The target is an endonuclease from the Bacteroidota/Chlorobiota group: MFQVYALYSPRFDEIYIGYSTNAKKRLASHNNERNKSYTKRYRPWKIVFTEEFDTRSEAMRRERELKTAKGREYVWSKVKEMFG

The starting design is a 75-residue minibinder: QPLRLTPEEHLAMLREFIRDFKEGEFEAGDGVDFVLINMTPEQREALPEEVKREIARTLREYDRRARERAAREAQ

The predicted pose of the binder on its target:
């Protein structure tokens, strides 16, 4: 089981899109003070949504779709619904 | 008020991620995607042409290598 997830940084008004087998664990990792990734700058991250897939390939394809101009519009509409 | 990044700051991040990717930092390809999804279409269009070409090259190679890794892990 793979999850595609979208995160929002209220502090910077930025989104992040990724996939994993455990989106809640990945959210905690992004928010950890020991985070050494470029995403640490934008903490705290809040989850916007997750989508579940049976295979890694399906999740990777969906992640790519969400990173297109149309996919970006969809993600930002969800951010507005939850945080707007 | 959000602490929004300027277009100049986004461009600087793109140049750094592209450089890091060329130097072997595979995860820098993810950083290129991250900057792009947070830019407007107008901001992306305004990027220097050489940067647009480098972005395309970087993302194509990043995507290819990511798919290869996923295929090996599935075996």
């Amino acid at each position: 089981m793979f999850q595609v997830y979208a995160l929002y940084s209220p502090r910077f008004d930025e989104i992040y899109i990724g996939y994993s087998t455990n989106a809640k664990k990945r959210l905690a990792s992004h928010n950890n003070e020991r985070n050494k990734s470029y995403t640490k700058r934008y903490r705290p991250w809040k989850i916007v949504f997750t989508e579940e897939f049976d295979t890694r390939s399906e999740a990777m394809r969906r992640e790519r779709e969400l990173k297109t101009a149309k996919g970006r519009e969809y993600v930002w509409s969800k951010v507005k619904e939850m945080f707007g | 008020q959000p602490l929004r990044l300027t277009p100049e700051e986004h461009l600087a991040m793109l140049r750094e991620f592209i450089r890091d990717f060329k130097e072997g930092e595979f995860e820098a390809g993810d950083g290129v995607d991250f900057v792009l999804i947070n830019m407007t279409p107008e901001q992306r269009e305004a990027l220097p042409e050489e940067v647009k070409r480098e972005i395309a090259r970087t993302l194509r190679e990043y995507d290819r290598r990511a798919r290869e890794r996923a295929a090996r892990e599935a075996q």

The target site centres on a strand running from Asp13 to Ile17, with Arg11 and Phe12 in the preceding loop. Tyr16, Tyr38, Tyr42 and Trp45 provide an aromatic surface, while helices contribute basic residues, including Arg41, Arg56, Arg64, Lys67 and Arg72. The binder meets the site mainly through helix 2, supported by its N-terminal loop and helices 1 and 4. All structures and binding outcomes described here are computed predictions, not measurements.

## Mutant 1: His10Arg/Met13Gln

His10Arg/Met13Gln, in binder helix 1, ranks better than the starting design and becomes the running best. Arg10 forms a salt bridge with target Glu14, where histidine made a hydrogen bond. Gln13 hydrogen-bonds to target Tyr42, which methionine only grazed. Both mutations plausibly improve the polar fit, but their contributions cannot be separated.

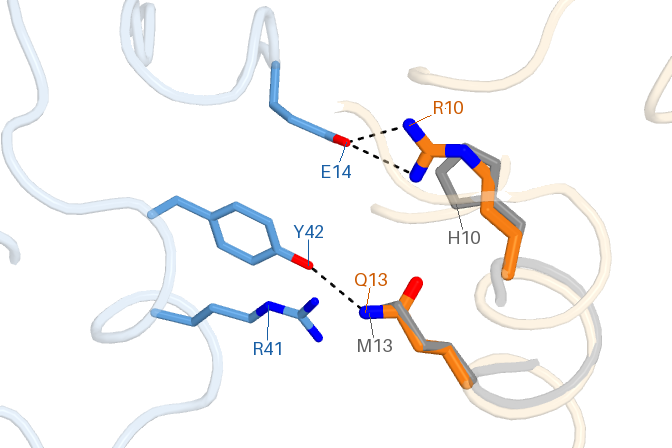
His10Arg/Met13Gln beside target Glu14, Arg41 and Tyr42, with old side chains in gray, new ones in orange and target residues in blue. Throughout, dashed lines are the polar contacts of just the one model drawn; only those that persist from model to model count as bonds in the text.

## Mutant 2: Asp33Tyr

Asp33Tyr, in helix 2, is predicted to be beneficial and is carried forward. The binder gives up a salt bridge to target Lys67, but the tyrosine lies against both Lys67 and Arg64 and hydrogen-bonds to the latter. Covering these long side chains with a ring appears to be worth more than the charge pair.

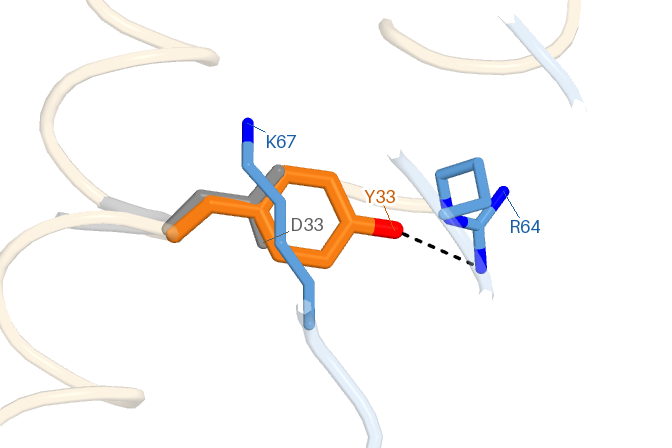
Asp33Tyr with target Arg64 and Lys67.

## Mutant 3: Phe34Asn

Phe34Asn, in helix 2, ranks far worse than the running best and is discarded. Phenylalanine nestles among target Glu14, Ile15, Tyr16, Tyr38, Tyr42 and Trp45. Of these, asparagine retains only Tyr16 and Tyr38. New hydrogen bonds to target Tyr38 and the Ile17 backbone apparently cannot replace the lost nonpolar contact.

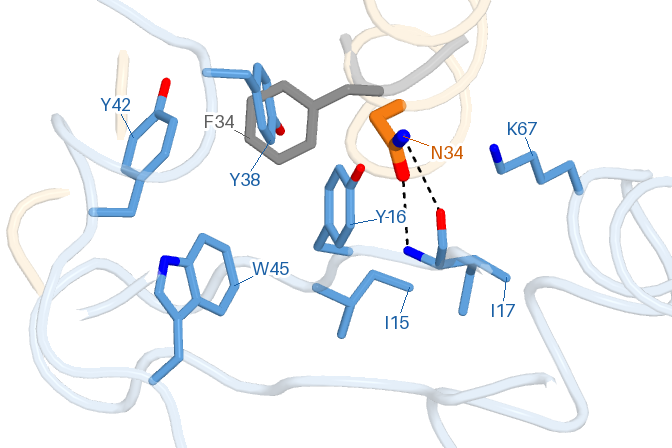
Phe34Asn among target Ile15, Tyr16, Ile17, Tyr38, Tyr42 and Trp45.

## Mutant 4: Arg4Phe/Tyr33Phe

Arg4Phe/Tyr33Phe is predicted to be neutral, so the running best stands. In the binder's N-terminal loop, Phe4 still touches target Asp13 but cannot form the salt bridge. Phe33 stays against target Arg64 and Lys67 without the hydrogen bond. Unless opposing effects cancel, both polar interactions seem dispensable.

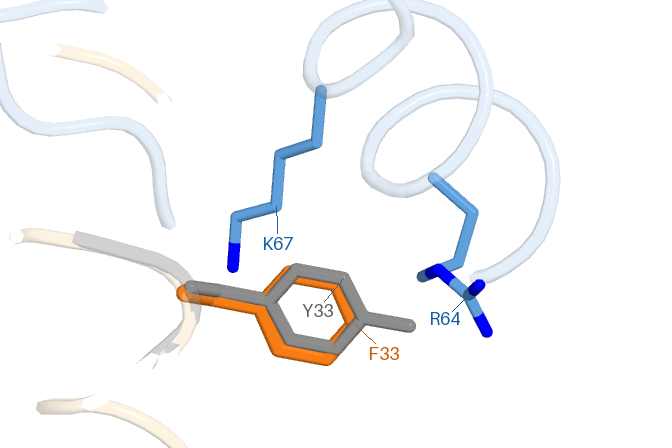
Tyr33Phe beside target Arg64 and Lys67.

## Mutant 5: Asp30Gln/Asp63Ser

Asp30Gln/Asp63Ser, in helices 2 and 4, is predicted to be strongly deleterious and is not kept. In the running best, binder Asp30 hydrogen-bonds to target Tyr16 and Tyr38 and pairs with Lys67, while binder Asp63 pairs with target Arg64. The mutant cannot be placed reliably on the target, so its contacts are unknown. At least one of these carboxylates is probably important.

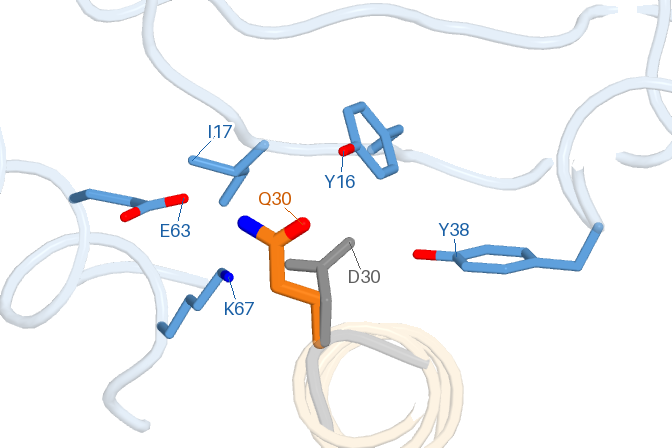
Asp30Gln, overlaid on the earlier design's pose, with target Tyr16, Tyr38, Glu63 and Lys67.

## Mutant 6: Gln13Val/Asn38Trp

Gln13Val/Asn38Trp ranks far worse and is dropped. No dependable binding mode emerges. Valine cannot reproduce the hydrogen bond from binder Gln13 to target Tyr42. In helix 2, Asn38 hydrogen-bonds to target Glu14 and the Ile15 backbone, an arrangement that a bulky tryptophan is unlikely to preserve. Either mutation could be responsible.

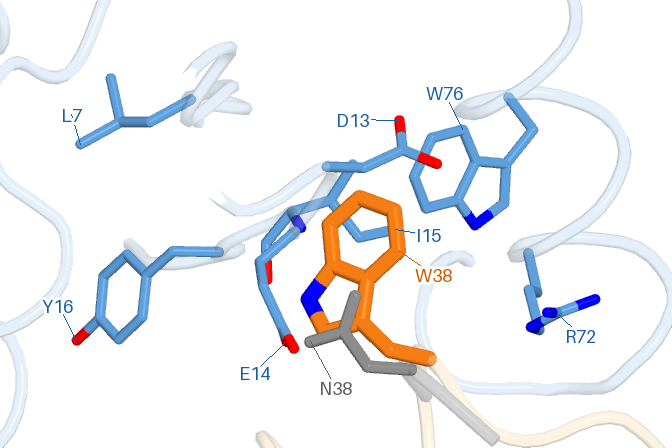
Asn38Trp, superimposed on the earlier design's pose, near target Glu14, Ile15, Arg72 and Trp76.

## Mutant 7: Leu3Trp/Asn38Asp

With Leu3Trp/Asn38Asp, the design ranks far worse, leaving the running best unchanged. Its position on the target is uncertain. Binder Leu3 normally rests against target Phe12 and shares a backbone hydrogen bond with Arg11, and tryptophan may fit poorly there. Asp38 lacks asparagine's side-chain hydrogen-bond donor and would bring negative charge near target Glu14. Neither explanation is tested alone.

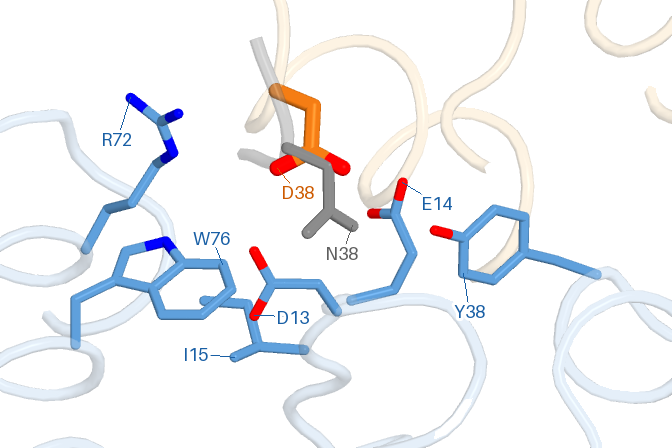
Asn38Asp with target Asp13, Glu14, Ile15 and Arg72.

## Mutant 8: Phe34Trp/Arg67Met

The prediction for Phe34Trp/Arg67Met is strongly deleterious, and neither mutation is retained. The larger ring reaches target Ile17 and Lys67 but leaves Glu14, Ile15, Tyr42 and Trp45, and binder Asp30 loses its hydrogen bond to target Tyr38. In helix 4, Met67 gives up only a marginal contact with target Met60. The losses resemble those of Phe34Asn, making position 34 the likelier cause.

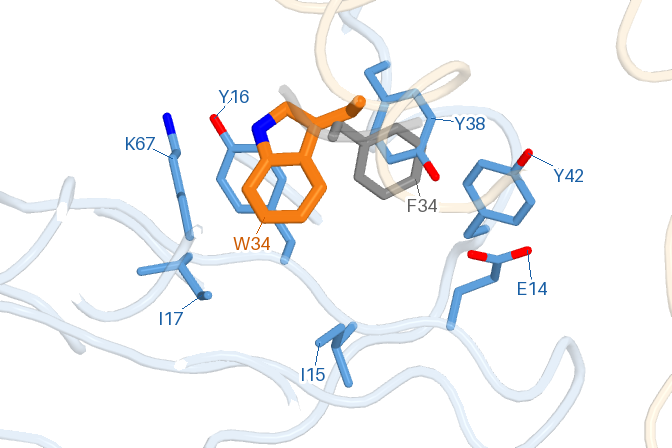
Phe34Trp among target Ile15, Tyr16, Ile17, Tyr38, Tyr42 and Lys67.

## Mutant 9: Phe17Leu/Pro41Asp

Phe17Leu/Pro41Asp ranks better and becomes the running best. In helix 1, the smaller Leu17 maintains contact with target Tyr38, which gains a hydrogen bond to the backbone of binder Glu27 and loses contact with binder Phe34. In helix 3, Asp41 just reaches target Arg72, whereas proline had no consistent partner. A better fit around Tyr38 or a favorable charge near Arg72 could explain the gain.

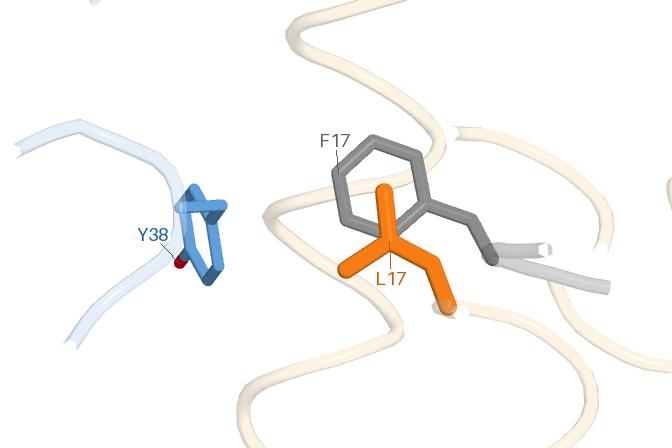
Phe17Leu next to target Tyr38.

## Mutant 10: Glu27Phe

Glu27Phe, in helix 2, ranks about level with the running best and is not adopted. Both residues hydrogen-bond to target Tyr38 through the binder backbone, which probably explains why such different side chains are tolerated.

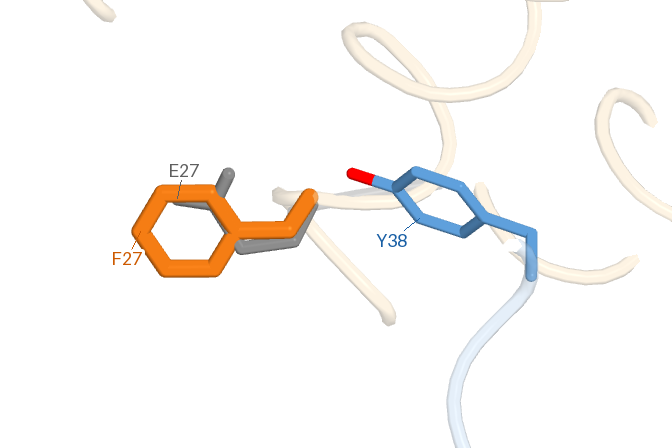
Glu27Phe with target Tyr38.

## Mutant 11: Leu17Trp

Leu17Trp is predicted to be highly deleterious, so leucine stays. Tryptophan still contacts target Tyr38, but the hydrogen bond from that residue to the binder's Glu27 backbone disappears. Binder Pro2 and Leu5 also lose target Phe12 and Tyr42, respectively. The large ring may disturb the fit around Tyr38, consistent with the gain that accompanies Phe17Leu.

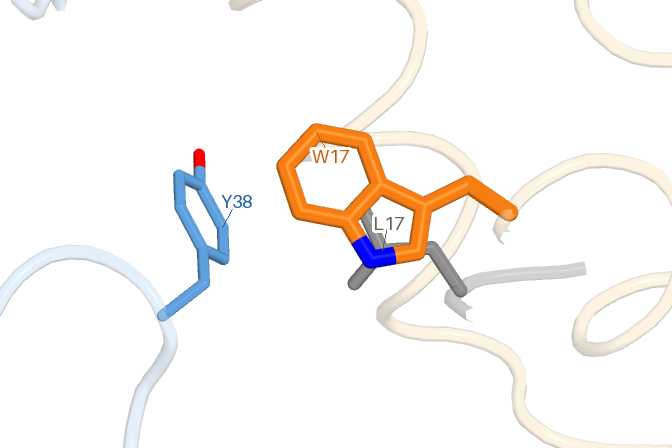
Leu17Trp beside target Tyr38.

## Mutant 12: Asp41Glu

Asp41Glu is predicted to be neutral and is not carried forward. Glutamate keeps the charge but has no persistent target contact, suggesting that aspartate's glancing contact with target Arg72 contributes little.

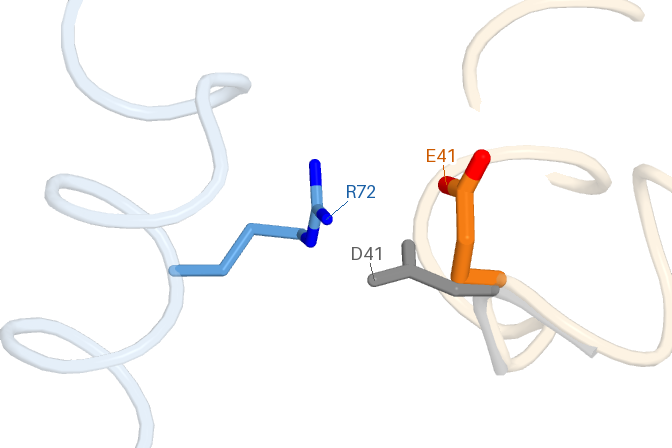
Asp41Glu with target Arg72.

## Mutant 13: Pro2Asp/Arg69Glu

Pro2Asp/Arg69Glu ranks worse and is set aside. Binder Pro2 sits against target Phe12 and Asp13, and aspartate holds neither, perhaps partly through repulsion from Asp13. Position 69, in helix 4, has no stable target contact in either form. The loop mutation is the more evident explanation, although an indirect effect of the charge reversal remains possible.

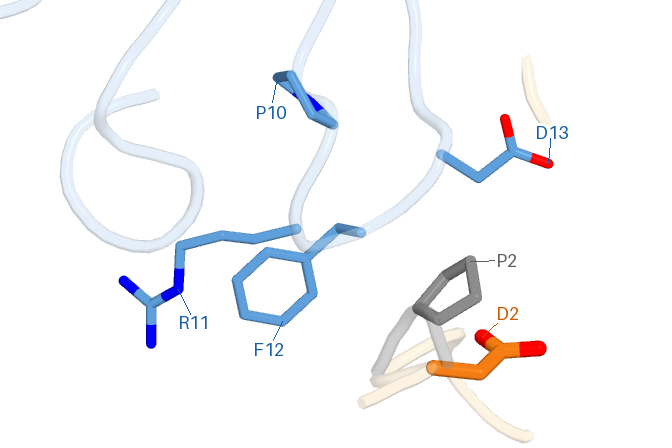
Pro2Asp with target Pro10, Arg11, Phe12 and Asp13.

## Mutant 14: Gln13Glu/Tyr33Ile

Gln13Glu/Tyr33Ile is predicted to be deleterious, and the running best is retained. Glu13 keeps the hydrogen bond to target Tyr42 and adds a salt bridge to Arg41. Ile33 touches target Lys67 but no longer reaches Arg64. Losing the ring may outweigh the new charge pair, though neither mutation is isolated.

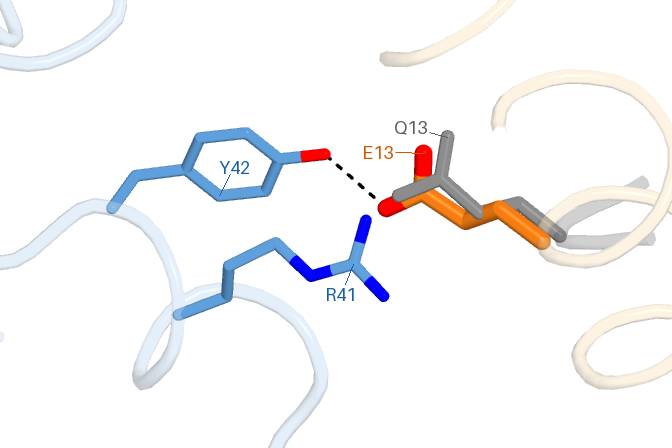
Gln13Glu near target Arg41 and Tyr42.

## Mutant 15: Leu5Arg/Ile37Leu

Leu5Arg/Ile37Leu ranks worse and is not kept. In the binder loop, Arg5 stays against target Tyr42 and adds a hydrogen bond, but brings positive charge close to target Arg41. In helix 2, Leu37 meets target Ile15, Ile17, Lys67 and Arg72, just as isoleucine does. Repulsion is a plausible cause, although a subtler shape mismatch at position 37 cannot be excluded.

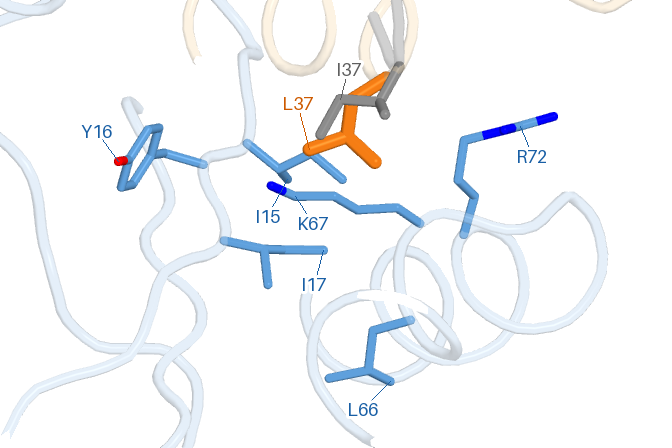
Ile37Leu among target Ile15, Ile17, Lys67 and Arg72.

## Mutant 16: Gly31Leu

Gly31Leu, in helix 2, ranks far worse and is rejected. Glycine only brushes target Tyr38, whereas leucine presses against it. Tyr38 then loses its hydrogen bonds to binder Asp30 and the Glu27 backbone. Glycine appears to leave the room this tyrosine needs.

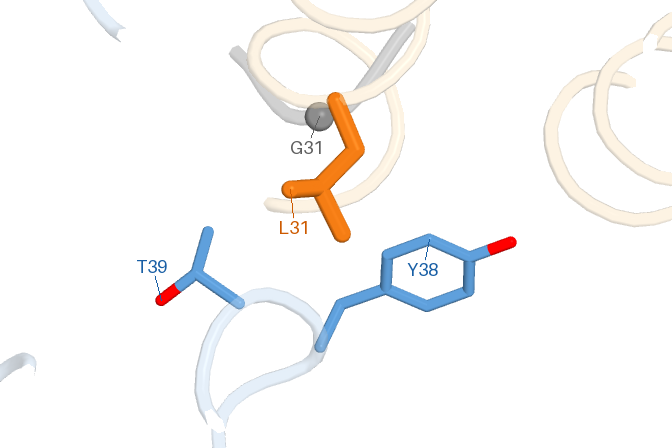
Gly31Leu beside target Tyr38 and Thr39.

## Final design and target preferences

The best design overall is mutant 9, which carries His10Arg/Met13Gln/Phe17Leu/Asp33Tyr/Pro41Asp. It ranks far better than the starting design, and its interface is predicted with confidence.

Its sequence is: QPLRLTPEERLAQLRELIRDFKEGEFEAGDGVYFVLINMTDEQREALPEEVKREIARTLREYDRRARERAAREAQ

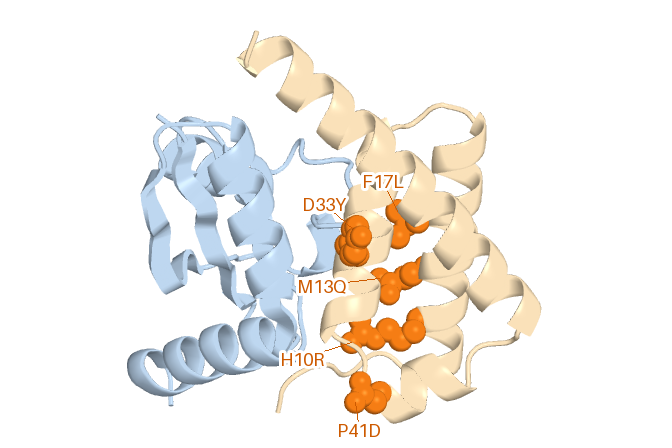
The final complex, with the target in pale blue, the binder in pale orange and side chains that differ from the start as orange spheres.

The predictions favor a binder whose helix 2 closely fits the target's aromatic surface. Single mutations give the clearest evidence: phenylalanine over a small polar residue at binder position 34, glycine over leucine at 31 and, in helix 1, leucine over tryptophan at 17. The last two suggest avoiding added bulk around target Tyr38.

Paired mutations more tentatively support keeping binder Asp30 and Asp63 opposite target Lys67 and Arg64, and binder Asn38 against the target strand. They also support Arg10 facing target Glu14, a hydrogen-bonding residue at 13 facing target Tyr42, and nonpolar residues at 2 and 5. Binder Ile37 supplies further hydrophobic contact with the strand.

At binder position 33, the predictions favor an aromatic ring spanning target Arg64 and Lys67, apparently with or without a hydroxyl. Positions 4, 27 and 41 tolerate the substitutions tried. Likely liabilities are tryptophan at 34 or 38, new negative charge beside target Asp13 or Glu14, and positive charge beside target Arg41.